# Mutating a minibinder against an LprI-like protein

The target was the lysozyme inhibitor LprI-like N-terminal domain-containing protein from Verrucomicrobiota.

Target sequence: MRISILSLLAGSLFLVSHSLHGQSQQEMNARSRQDLQKADMQLNAIYKRVVNRLPDEKAVELLRNAQRAWIQFRDAEAALYADAMRDGSAAPLLLYGRKTQLTRERIKHLQLHLEQYGGR

Starting minibinder: SEEEEEELEELLAEIKELFAKLQEMKEEGKPKEEIKAQAFQVLATQEKYQQVALSEGGLSDEVRALFAKIMKVARKVLR

Backbone model:
């Protein structure tokens, strides 16, 4: 029997077939990881747009440095947040969720940078 | 936005309902694995709420207090 990615997404957070505990948690963790993957793709897209709009290499280097520092902060903060569930099955849920939240906030900040240089 | 405000209201109502059910299950002495599954679902819904709410300017004092209660219970149940 095959379970498609789409079928896991469509029903996974609410109901699972035979093993209530293990499959439901695995499905919720997988969904949270997929949410992060989507947010990362959006982040990369807006980052490229800002790079293309910046006026010179000095500005681009400032953005690179800011992004590098932000990635380190995001990963560390998410790990601290998830540590509330250390050794528990929910730690991945908290980790992916906090990373996604921080990534969405960063996307908004990068959108403001884009607007500063005449973008939308 | 108005759409995000509606989503937050729905998620908060769902969180309260799921958490009340979790507490009921504990009082009734339901199997440990069922209680863990319910707690996991409360946390997953709470995470969705936070992802939307923090893009809209954060959590109210009331919501923060609720989430602190949820985290305290969930840590005990899921460890």

All structures and binding outcomes here were computed predictions, not experimental measurements.

## Design 1: A74S

The A74S variant's predicted engagement with the target remained about steady. Alanine and serine at this spot on the binder's third helix both only grazed target M85, so there was apparently little to gain or lose. The starting design remained the running best.

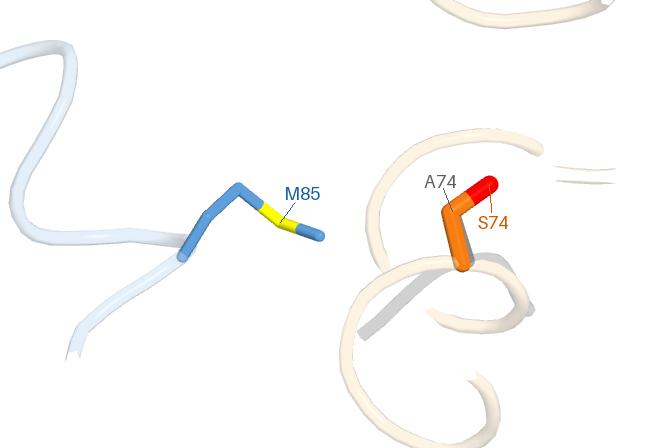
A74S beside target M85, with the old side chain gray, the new one orange and the target blue. These views use one predicted model apiece and draw its polar contacts as dashes; the text counts only contacts that most of the models share.

## Design 2: Q50N

With Q50N, predicted affinity improved, making this the running best. Shortening this helix 2 amide gave up a hydrogen bond to target Y81, but binder L43 now met target L94, and binder Q51 met target G97. The shorter side chain may have let the helix settle closer.

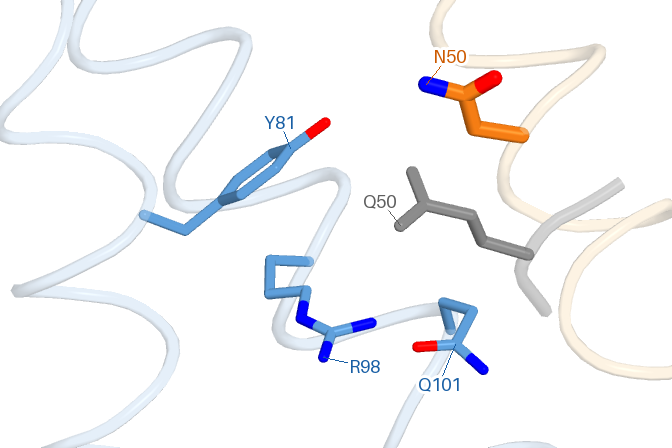
Q50N with target Y81, R98 and Q101.

## Design 3: A37M+F40Q

Against the running best, A37M+F40Q lost heavily on predicted affinity and was dropped. On binder helix 2, A37 had no stable contact, whereas F40 nestled among target Q25, M28, S89, A90 and L93. The variant could not be placed reliably. Losing the ring was the obvious suspect, although the methionine could have contributed.

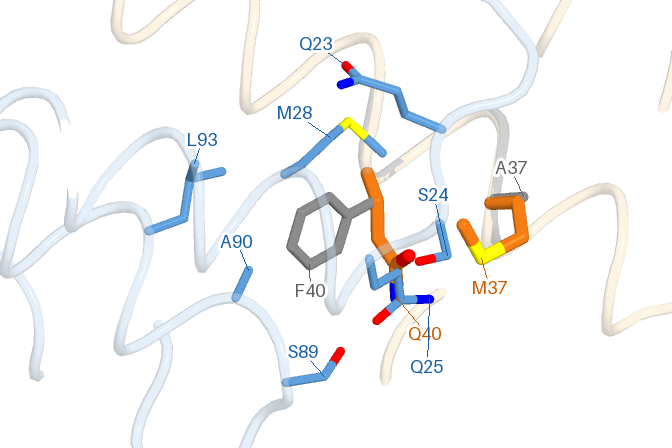
A37M+F40Q laid onto the earlier pose, near target Q25, M28, S89, A90 and L93.

## Design 4: F40V

Predicted binding deteriorated after F40V alone, and the running best stood. Again the binder's placement was uncertain. Valine kept the position hydrophobic, so the site probably needed phenylalanine's reach and broad face to span target M28 and L93.

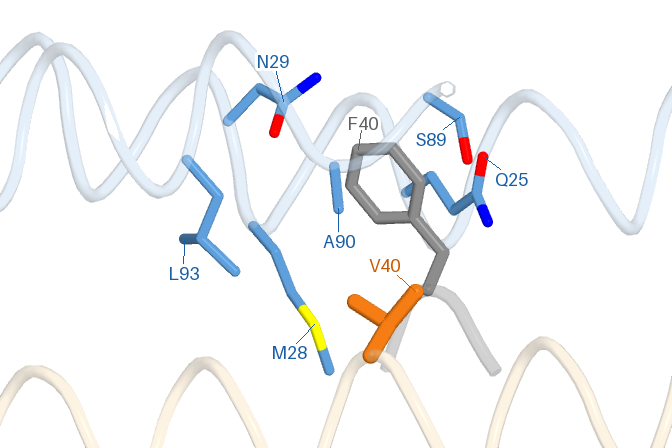
F40V amid target Q25, M28, N29, S89, A90 and L93.

## Design 5: E34D+E47V

The E34D+E47V variant's modelled engagement stayed about level, and it was not kept. Neither acid at binder position 34 held a contact. Further along helix 2, E47 had hydrogen-bonded to target Y81 and leaned on Y81 and L94; valine met target G97 instead. Binder R75 gained target M85, while binder L43 and Q51 lost contacts, so the changes may have cancelled.

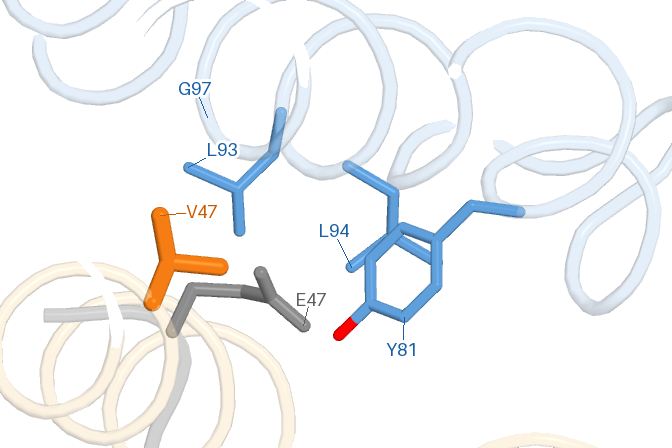
E47V with target Y81, L93, L94 and G97.

## Design 6: E34D+R79L

With E34D+R79L, predicted affinity rose, and both mutations were carried forward. This time binder D34 hydrogen-bonded to target H21. At the binder's C-terminus, where arginine had no persistent partner in the running best, leucine settled against target M85, a natural hydrophobic pairing. Either contact could have driven the gain.

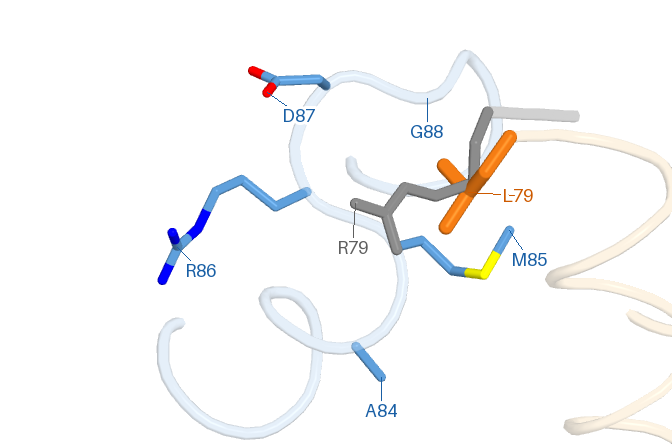
R79L beside target residues A84 through G88.

## Design 7: L54A+S55N

Against the running best, L54A+S55N won on predicted affinity and replaced it. At the end of binder helix 2, L54 had rested against target K108, while alanine sat against target E105. In the following loop, N55 brushed target R104 and K108, where serine had made no lasting contact. Binder E47 also picked up target L94. Less bulk at position 54 perhaps eased the fit, but the mutations were not separated.

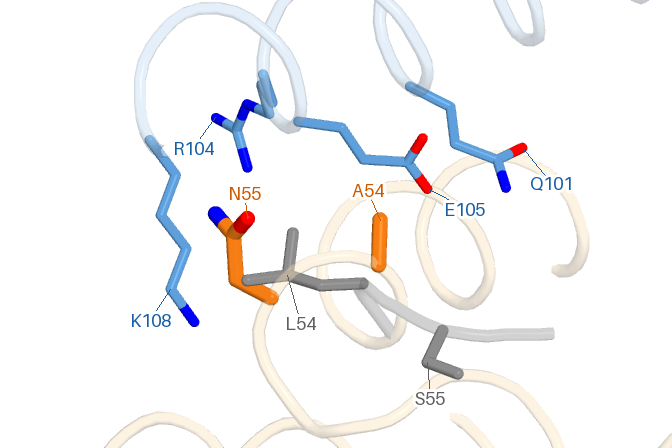
L54A+S55N with target Q101, R104, E105 and K108.

## Design 8: Q41N+L78W

Modelled binding weakened after Q41N+L78W, so neither was kept. Shortening binder Q41 left only a glancing contact with target M28. On helix 3, tryptophan retained leucine's contact with target M85 and added G88, but binder R75 lost its hydrogen bond to the target A84 backbone. Contacts along helix 2 were reshuffled too, suggesting a less favorable seating.

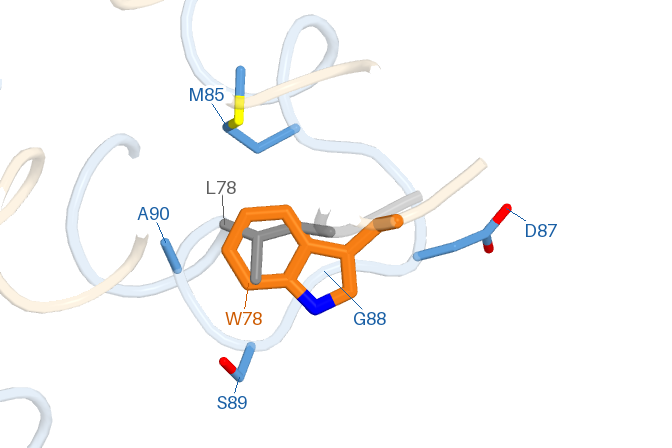
L78W near target M85 and G88, with the old binder laid onto the new pose.

## Design 9: Q51I

The Q51I variant's predicted engagement intensified, and it became the running best. Isoleucine on helix 2 kept glutamine's contacts with target T100 and Q101 and added R104, to which its backbone also hydrogen-bonded. Binder E4, on helix 1, formed a salt bridge with the same arginine. A compact nonpolar side chain plausibly suited the aliphatic portions of these polar target residues.

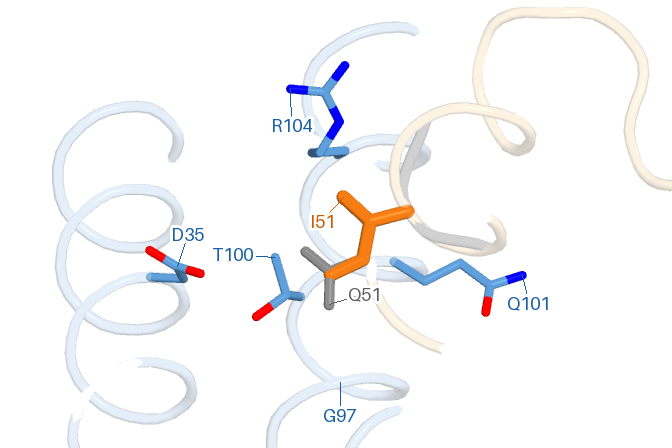
Q51I with target G97, T100, Q101 and R104.

## Design 10: L79F

With L79F, predicted affinity fell sharply, and leucine stayed. The terminal phenylalanine still touched target M85 and extended to R86, but binder L78 lost its own hold on M85. The ring seemed to disturb the way two neighboring leucines had shared one methionine.

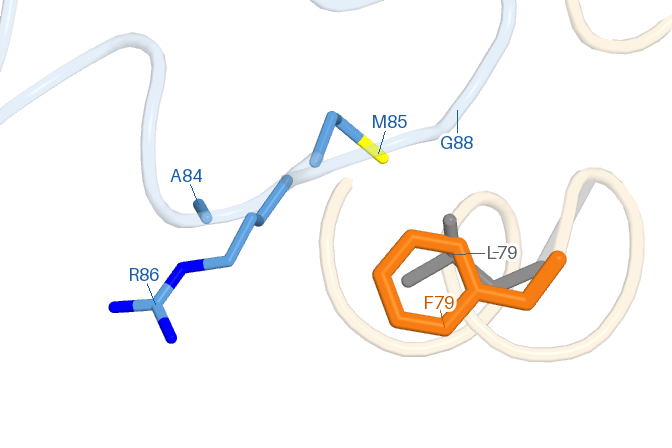
L79F beside target A84, M85, R86 and G88.

## Design 11: L12F+K36E

L12F+K36E beat the running best on predicted affinity and took its place. Binder position 12, on helix 1, had no stable target contact before or after, and position 36 only skimmed target Q25 with either charge. Binder A54 shifted from target E105 to Q101, and binder I51 lost its packing against target R104. These contacts did not explain the gain.

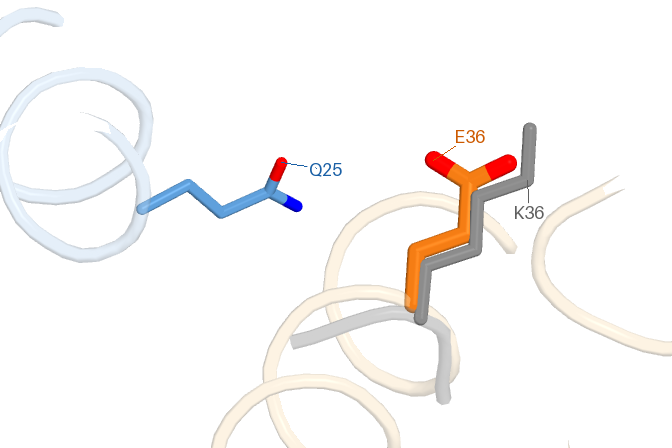
K36E beside target Q25.

## Design 12: A54I+L79W

Computed binding deteriorated severely after A54I+L79W, and the pair was discarded. Binder I54 traded target Q101 for E105 and a backbone hydrogen bond to K108, while W79 spread from target M85 onto A84 and R86. Meanwhile, binder E4, I51 and N55 all lost their polar links to target R104. Added bulk at either site may have displaced that network.

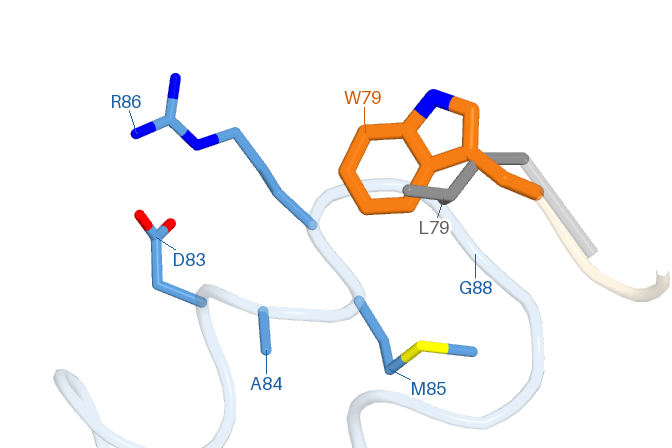
L79W with target D83, A84, M85, R86 and G88.

## Design 13: N50L+A74W

The N50L+A74W variant's predicted engagement faded drastically, leaving the running best unchanged. Binder N50 had lightly touched target Y81 and Q101, and binder A74 had skirted target M85. No trustworthy arrangement emerged for the variant. Tryptophan may have overfilled a space that tolerated serine, but leucine at position 50 could also have been responsible.

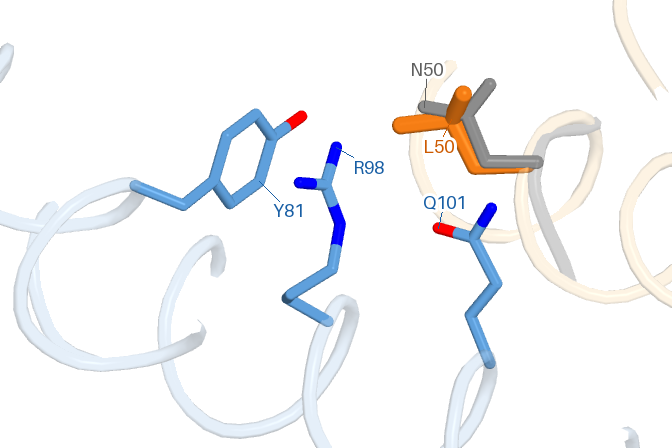
N50L laid onto the earlier pose, with target Y81, R98 and Q101.

## Design 14: E33R+D34T

With E33R+D34T, predicted affinity was roughly maintained, and the pair was not adopted. Early in binder helix 2, R33 still lay against target H21 but lacked the backbone hydrogen bond of E33, and T34 lost aspartate's faint contact with that histidine. This edge of the interface appeared to contribute little.

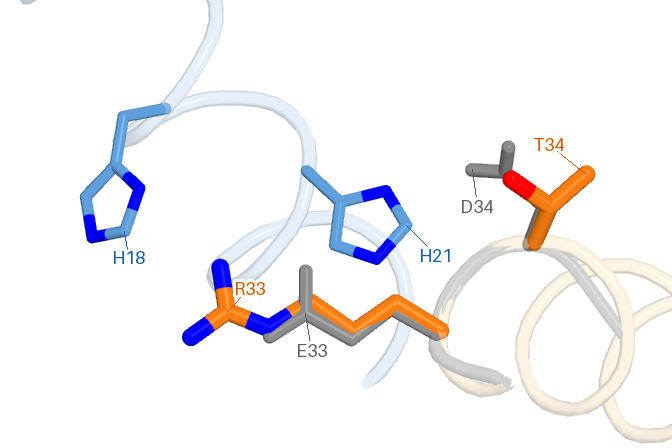
E33R+D34T near target H18 and H21.

## Design 15: Q46V+E47V

Against the running best, Q46V+E47V won on predicted affinity and was carried forward. Binder V46 lost glutamine's slight contact with target Y81, V47 again exchanged target Y81 and L94 for G97, and binder R75 gained packing against target M85. Valine could cover the surface a glycine leaves open, but E47V had only tied alongside E34D, so the gain probably depended on Q46V or the intervening mutations.

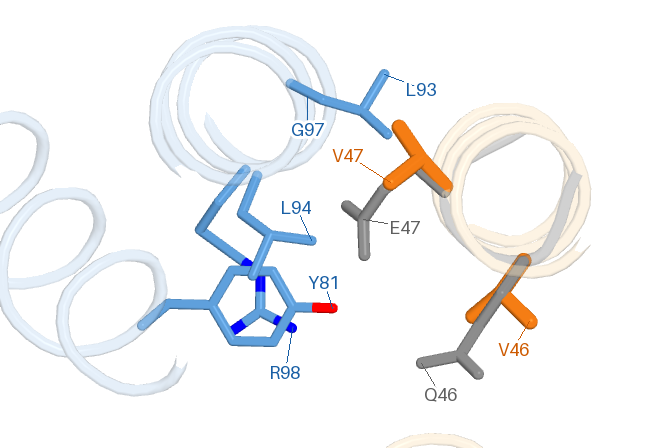
Q46V+E47V with target Y81, L93, L94, G97 and R98.

## Design 16: E33T

Predicted binding remained comparable after E33T, and the running best stood. Glutamate and threonine at this binder position both made only marginal contact with target H21, again suggesting a tolerant edge.

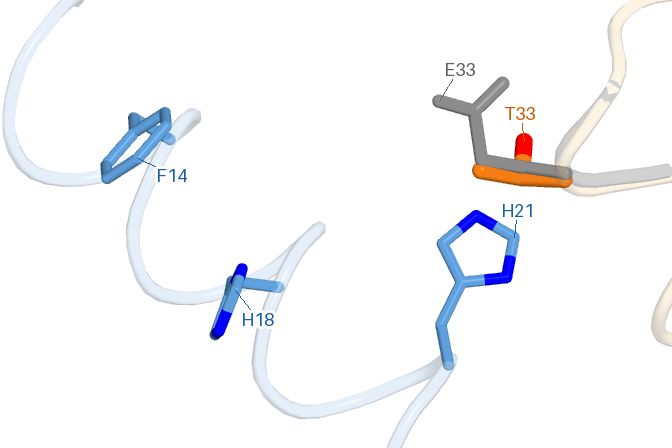
E33T near target F14, H18 and H21.

## What the predictions favored

The overall best was design 15, predicted to bind far better than the start. It carried L12F+E34D+K36E+Q46V+E47V+Q50N+Q51I+L54A+S55N+R79L, and its interface was modelled with confidence.

Final sequence: SEEEEEELEELFAEIKELFAKLQEMKEEGKPKEDIEAQAFQVLATVVKYNIVAANEGGLSDEVRALFAKIMKVARKVLL

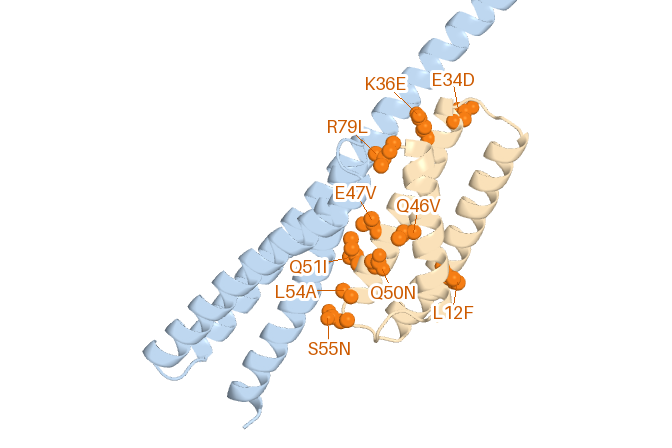
The final complex, with the target pale blue, the binder pale orange and side chains that differ from the start as orange spheres.

The predictions favored a largely nonpolar face on binder helix 2: aromatic F40 against target Q25, M28, S89, A90 and L93, small A44 against target L93, V47 over target G97, and I51 against target T100 and Q101. Of the retained mutations, only Q50N and Q51I were shown to help individually.

Two further patches completed the modelled interface. Target R104 was held by a salt bridge from binder E4 and hydrogen bonds involving binder I51 and N55, with small A54 nearby. Target M85 was surrounded by binder M71, R75, L78 and L79, all offering aliphatic surface. Binder D34 hydrogen-bonded to target H21, but that edge tolerated change.

The predictions argued against replacing binder F40 with a smaller residue or putting an aromatic ring at position 79. Less certainly, because those mutations came in pairs, they also disfavored extra bulk at binder positions 54, 74 and 78.